The target is a P-II family nitrogen regulator from Mycoplasmatota.

Target sequence: MVNLVIVLNKQEYLDDILTVLVENNVKGATIIDSQGMGSAIVSGDYRNIPLFGSLRNIIHDKHPYSKTIFTVVKEEIVEDLIKAIKDIFPEKKPGIGFMFTMPVNNIYLLDK

Starting nanobody, numbered sequentially along the chain: EVQLVESGGGLVQAGGSLRLSCVASGITSESVRMAWYRQPPGNERDWVATINLFGTRYADSVKGRFTVSRDNAKNTLYLQMNSLEPEDTATYYCWDQKNKIWGQGTLVTVSS

Co-folded model of the target and the binder:
Amino acid sequence: MVNLVIVLNKQEYLDDILTVLVENNVKGATIIDSQGMGSAIVSGDYRNIPLFGSLRNIIHDKHPYSKTIFTVVKEEIVEDLIKAIKDIFPEKKPGIGFMFTMPVNNIYLLDK
Amino acid sequence: EVQLVESGGGLVQAGGSLRLSCVASGITSESVRMAWYRQPPGNERDWVATINLFGTRYADSVKGRFTVSRDNAKNTLYLQMNSLEPEDTATYYCWDQKNKIWGQGTLVTVSS
Repeated sequence: MVNLVIVLNKQEYLDDILTVLVENNVKGATIIDSQGMGSAIVSGDYRNIPLFGSLRNIIHDKHPYSKTIFTVVKEEIVEDLIKAIKDIFPEKKPGIGFMFTMPVNNIYLLDK
Repeated sequence: EVQLVESGGGLVQAGGSLRLSCVASGITSESVRMAWYRQPPGNERDWVATINLFGTRYADSVKGRFTVSRDNAKNTLYLQMNSLEPEDTATYYCWDQKNKIWGQGTLVTVSS
């Protein structure tokens, strides 16, 4: 089993992602509100922060908050699931987000 | 075999309305990820609207004027186009995002 983590900065795509999960028989996912470093810097009162190249790009980003989605799936489906999620988005559009996987050793259900 | 068939295109005056239909059959009749694209003369295909399990999403250029809907009993996807402008002139395509199947297109011409 692996934990698939999706950091989605373009929140309008949340329904598209959930649709792909349902289509691939994913039984559940956890959705949390999250904030990236760039959004935290812009929303804070840090007028004296020095700006460098890559940090400057982060600060000019217009998506202050994100959704972080995680779901535990079987290893055999995770690559197909990642491909299906990537197919949602226009090629080479910046600022959509990213995904990563983490191994899951054991799962303990609270109702069993 | 052809699995998506668009219809309802034609010539309409600016400010007018038109409803396009996309009849799905075979594997496309069960798809929950459908979209409309359009290809203006001499240009590439542009995304117009998406419908999925949880909602709809629209390109900024058509927001408020176009509405996507679905009749599952008829396996038909609709695009209601209101307040048409000459810039809306294009061949309109139905897209099954899950199965990666295009329809054949229906031409819409908006005269001034």

All structures and effects on binding described here are model predictions, and none has been tested in an experiment.

The first candidate changes G to S at position 55 of the binder, in CDR2, and the mutation is expected to help. G55 hardly reaches the target's D15, whereas S55 rests against it and forms a hydrogen bond. A small hydroxyl suits an acidic neighbor, which probably explains the gain. S55 is carried forward.

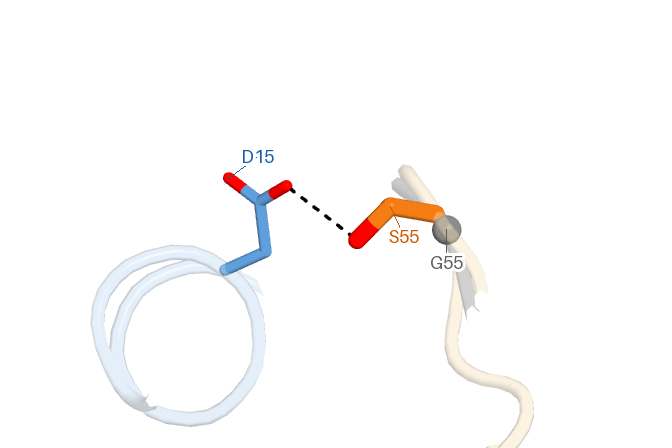
G to S at position 55 near the target's D15, with the old side chain in gray, the new one in orange and target residues in blue. Dashes in these pictures mark polar contacts in a single prediction; a bond that most other predictions lack is treated as absent in the text.

Changing R to K at position 33, in CDR1, is computed to be strongly unfavorable. R33 lies against the target's T19, V20 and E23 and forms a salt bridge with E23; with K, no reliable complex is predicted. Positive charge alone is evidently not enough here, and R33 stays.

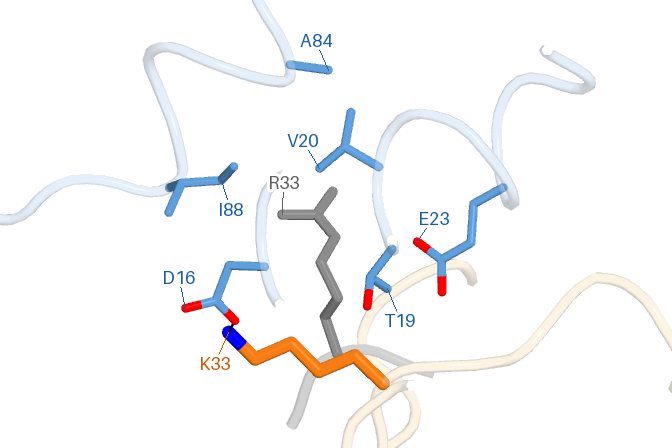
R to K at position 33, with the target's D16, T19, V20 and E23.

Pairing N to Q at position 52 (CDR2) with Q to A at position 97 (CDR3) is expected to hurt badly. N52 contacts the target's D15 and T19 and hydrogen-bonds to D16, while Q97 bonds to the target backbone at D87 and I88. The variant has no dependable binding pose. Either the longer amide or the lost polar group could be responsible, and neither mutation is kept.

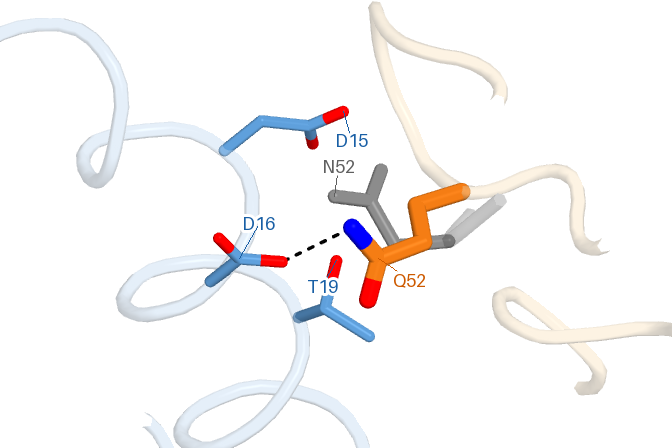
N to Q at position 52, with the target's D15, D16 and T19.

A candidate with V to L at position 32 (CDR1) and K to R at position 100 (CDR3) is computed to be favorable. V32 touches only the target's E23, but the longer L32 also reaches V22 and makes a backbone hydrogen bond to E23. R100 retains the salt bridge to the target's D87 and adds contact with K83, despite their like charges. Elsewhere, the binder's K98 gains contact with E23 and its F54 loses contact with the target's T19. Both mutations are carried forward, though their contributions cannot be separated.

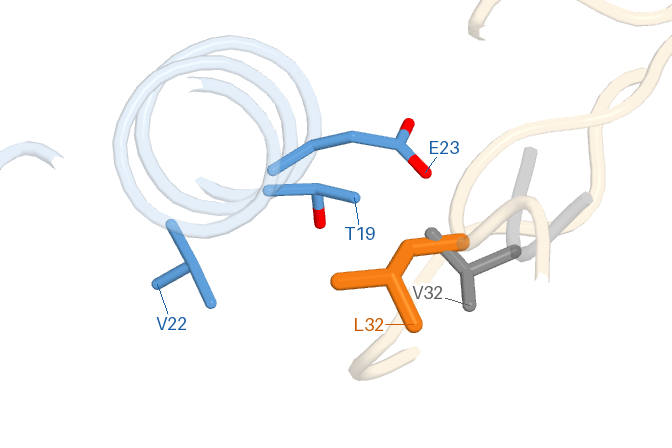
V to L at position 32, with the target's T19, V22 and E23.

S to F at position 31 (CDR1), together with F to I at position 54 (CDR2), is expected to make little difference. S31 only grazes the target's E23, and F31 finds no consistent partner. I54 covers the target's D15 and L18 as F54 does, and the binder's Q97 gains a bond to the target backbone at I88. The best design so far is unchanged.

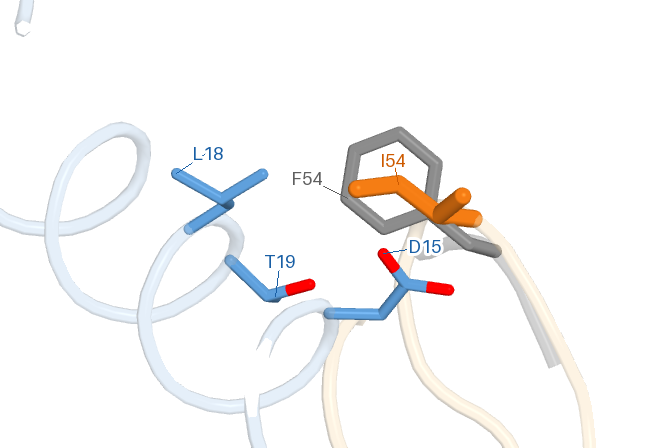
F to I at position 54, with the target's D15, L18 and T19.

In CDR3, Q to N at position 97 and K to R at position 98 are together computed to be about neutral. Q97 now bonds to the target backbone at A84, whereas the shorter N97 merely brushes that area. R98 keeps the contact with the target's E23 and adds a bond to its backbone, and the binder's W95 meets the target's D87. Gains and losses may cancel, and the pair is not adopted.

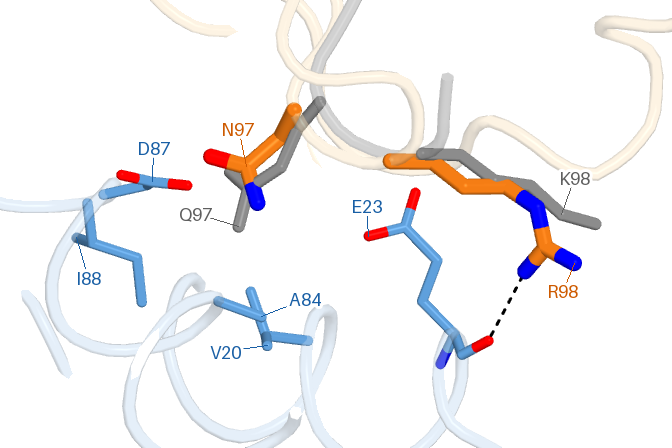
Q to N at position 97 and K to R at position 98, with the target's V20, E23, A84, D87 and I88.

Two CDR2 mutations, N to R at position 52 and R to S at position 57, are computed to be highly unfavorable. Both original residues engage the target's D16, N52 by a hydrogen bond and R57 by a salt bridge, and R57 also lies along the target's E12 and Y13. The variant cannot be placed with confidence, suggesting that an R at 52 is no substitute for this arrangement. Both are discarded.

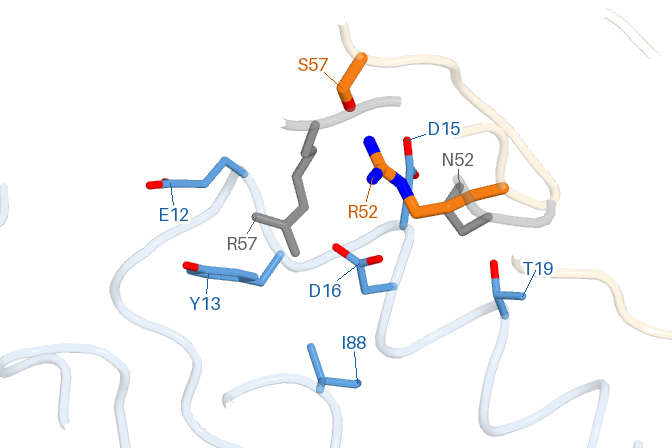
N to R at position 52 and R to S at position 57, with the target's E12, Y13, D15 and D16.

Combining L to Q at position 32 with T to K at position 50 (CDR2) is expected to hurt. The polar Q32 keeps its hold on the target's E23 but loses V22. K50 forms a salt bridge with the target's D16, which T50 scarcely reaches, while the binder's R57 loses the target's Y13. The new ion pair apparently does not repay the lost packing, and the candidate is dropped.

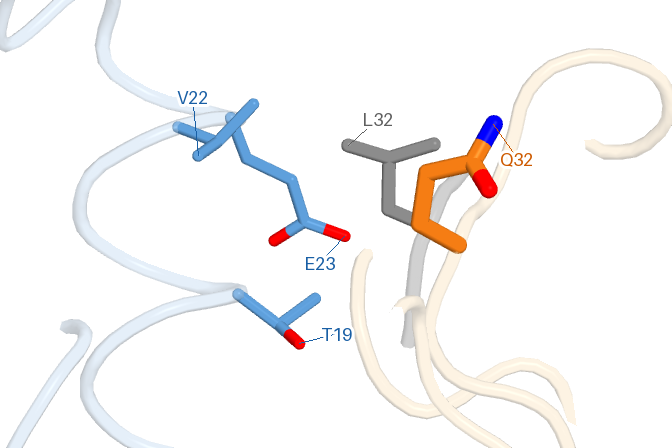
L to Q at position 32, with the target's T19, V22 and E23.

E to K at position 30 (CDR1) with F to L at position 54 is computed to be unfavorable. E30 is at the fringe of the target's E23, and K30 makes no lasting contact despite its complementary charge. L54 meets the target's D15 and L18 just as F54 does. The contacts do not explain the decline, and neither mutation is retained.

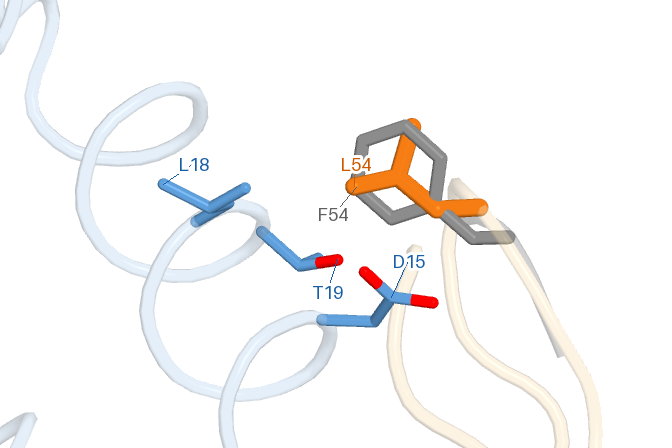
F to L at position 54, with the target's D15, L18 and T19.

On its own, Q to E at position 97 is expected to hurt. The bond to the target backbone at A84 disappears, E97 has no stable contact, and the binder's R100 loses its salt bridge with the target's D87. A carboxylate cannot donate a hydrogen bond as the amide does and is probably repelled by D87. Q97 stays.

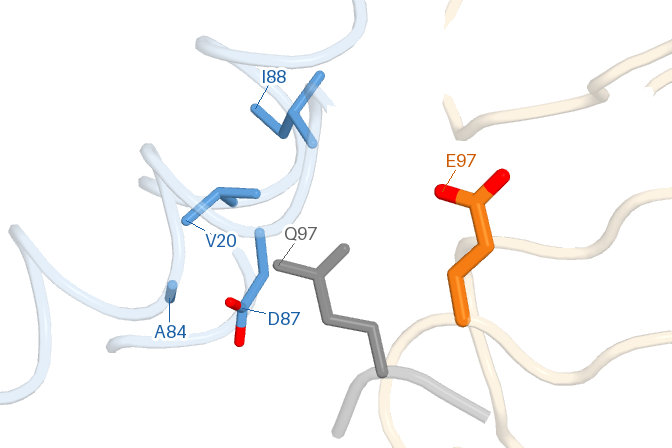
Q to E at position 97, with the target's V20, A84, D87 and I88.

Changing R to F at position 33 is computed to be unfavorable. In the best design so far, R33 sits against the target's D16 and I88, with its salt bridge now to D16. F33 covers the same residues and makes a backbone hydrogen bond to the target's E23, but the salt bridge is gone and the binder's K98 loses E23. In this setting the ring seems not to offset those losses, so R33 remains.

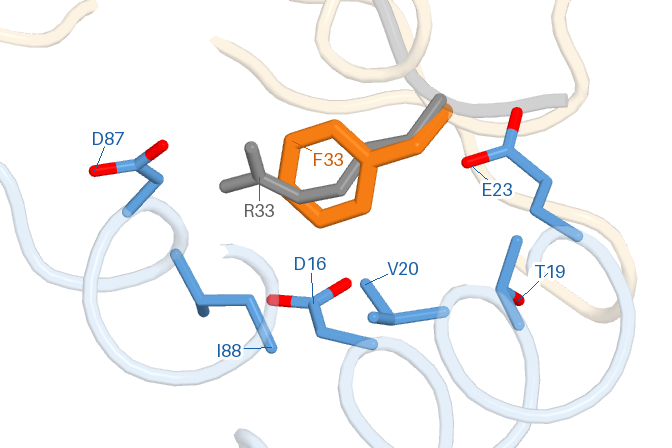
R to F at position 33, with the target's D16, E23 and I88.

L to R at position 32 is expected to hurt. R32 touches the target's E23 without forming a salt bridge, and it loses both the contact with V22 and the backbone hydrogen bond. A nonpolar side chain appears to fit better here, and L32 is kept.

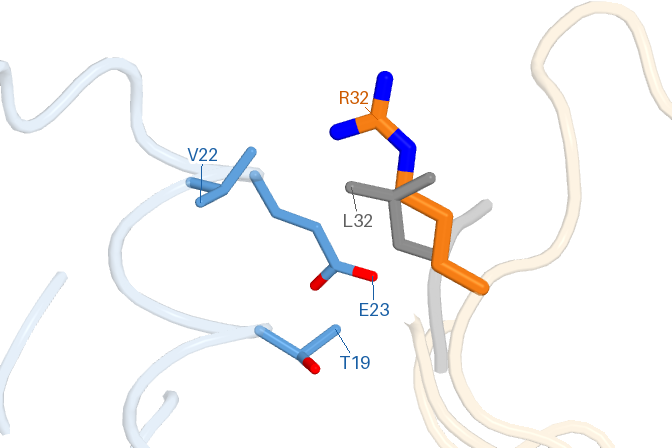
L to R at position 32, with the target's T19, V22 and E23.

R to F at position 33, now accompanied by Q to L at position 97, is computed to be favorable. F33 again gives up the salt bridge while covering the target's D16 and I88. L97 trades a single hydrogen bond for packing across the target's V20, A84, D87 and I88, a largely nonpolar patch. Since F33 alone is unfavorable, L97 makes the difference, either by itself or by forming a hydrophobic cluster with F33 around I88. Both are carried forward.

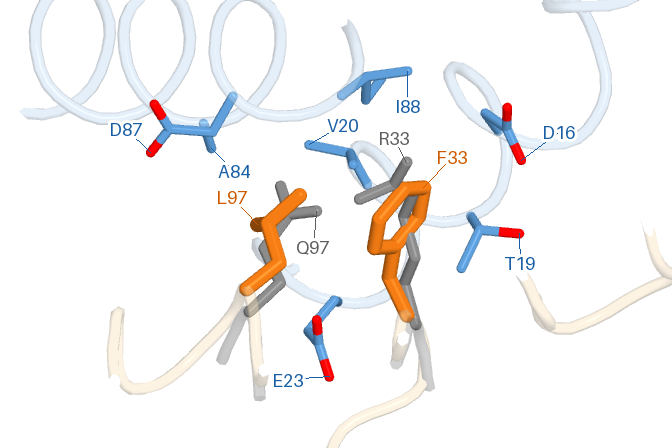
R to F at position 33 and Q to L at position 97, with the target's D16, V20, A84, D87 and I88.

R to V at position 100 is expected to hurt severely. R100 lies along the target's K83 and pairs with D87; a short, uncharged V cannot form that pair, and no trustworthy pose emerges. The salt bridge, which K also makes, probably anchors this edge of the interface. R100 stays.

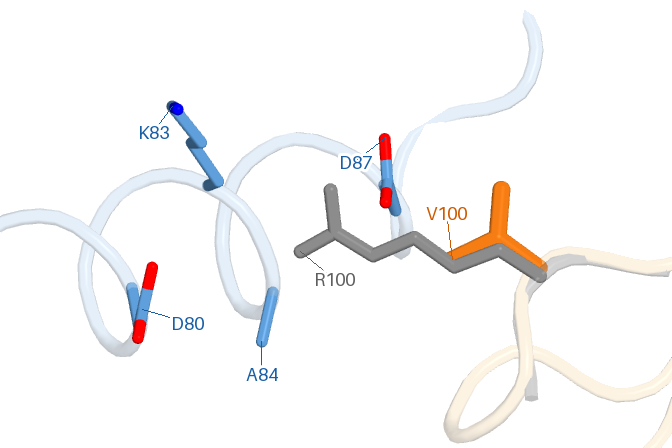
R to V at position 100, laid onto the earlier design's pose, with the target's D80, K83, A84 and D87.

A candidate with F to R at position 33 and F to L at position 54 is computed to be very unfavorable. R33 leaves the target's D16 and I88 for T19, V20 and a salt bridge with E23, while L54 keeps the contacts of F54. The binder's L32 gains the target's T19 but loses its backbone bond to E23, and L97 loses the target's A84 and D87. This is consistent with F33 supporting L97, although L54 may share the cost. Neither mutation is adopted.

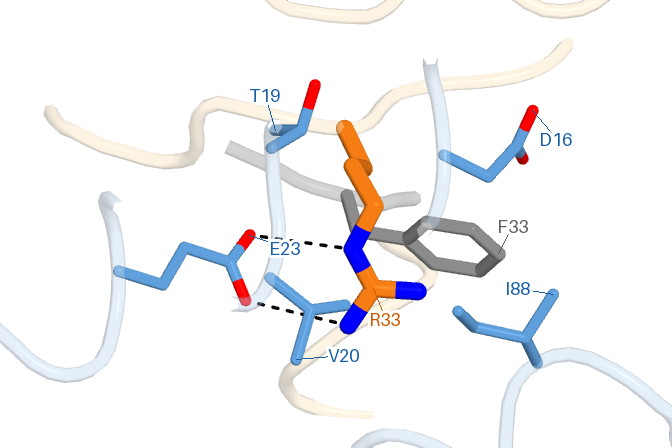
F to R at position 33, with the target's D16, T19, V20, E23 and I88.

E to M at position 30 is expected to help. Both side chains only skim the target's E23, but the neighboring binder residue S31 gains a hydrogen bond to it. Removing a negative charge near an acidic surface may let the loop settle, so the benefit is probably indirect. M30 is carried forward.

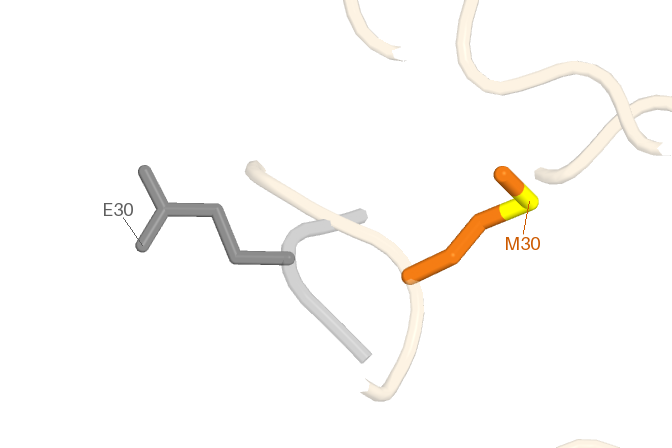
E to M at position 30, with no target residue close enough to be drawn.

Together, M to S at position 30 and F to V at position 54 are computed to be unfavorable. S30 is as peripheral as M30. The small V54 keeps the target's D15 but no longer reaches L18, while the binder's N52 gains contact with the target's D16. Lost hydrophobic packing is a plausible but unisolated cause, and the pair is dropped.

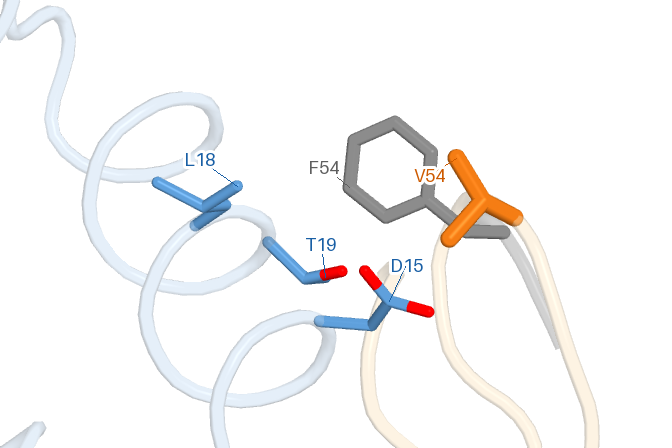
F to V at position 54, with the target's D15, L18 and T19.

In CDR2, L to I at position 53 with R to Y at position 57 is expected to hurt. I53 preserves the packing on the target's T19 and V22 and the backbone bond to T19. Y57 abandons the target's E12, Y13 and the D16 salt bridge for a hydrogen bond to D15, and the binder's S55 loses its own bond to D15. The contacts point toward position 57, though the mutations are not tested separately. Neither is kept.

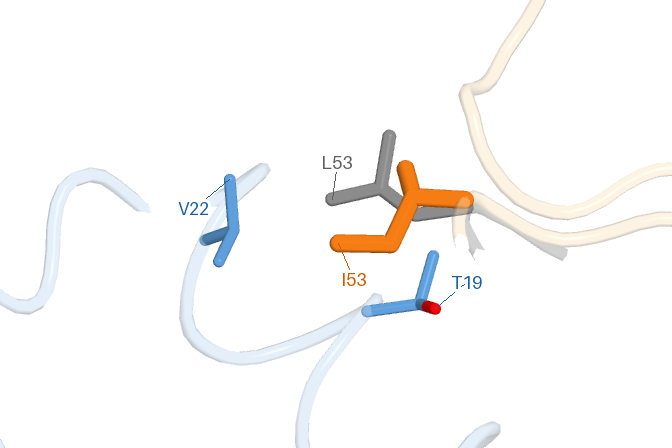
L to I at position 53, with the target's T19 and V22.

The best design overall carries M30, L32, F33, S55, L97 and R100, and is predicted to bind far better than the start, with a confidently modelled interface.

Final sequence: EVQLVESGGGLVQAGGSLRLSCVASGITSMSLFMAWYRQPPGNERDWVATINLFSTRYADSVKGRFTVSRDNAKNTLYLQMNSLEPEDTATYYCWDLKNRIWGQGTLVTVSS

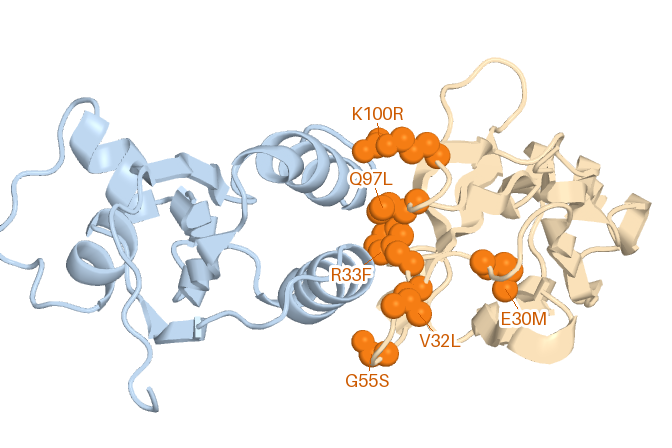
The final complex, with the target in pale blue, the binder in pale orange and the side chains that differ from the start as orange spheres.

The predictions favor a binder that meets the acidic residues of this helical surface with hydrogen-bond donors and positive charges, and covers its nonpolar patches with hydrophobic side chains. The polar anchors are the binder's N52 and R57 on the target's D16, a small hydroxyl at 55 on D15, S31 and the backbone of 32 on E23, and a long basic residue at 100 on D87. The hydrophobic positions are L32 beside the target's E23, L53 on T19 and V22, a side chain at 54 large enough to reach L18, and F33 together with L97 around I88. The binder's framework residues Y37 and W47 add contact with the target's P90.

The predictions disfavor an acidic residue at binder positions 30 or 97, R at 32, K at 33, F33 without L97, and loss of the basic side chain at 100. Every candidate that alters N52 or R57 also fares worse, though always with a second mutation present. Extra positive charge is not a general remedy on this acidic target, and appears useful only where it forms a well-placed pair without disturbing nearby packing.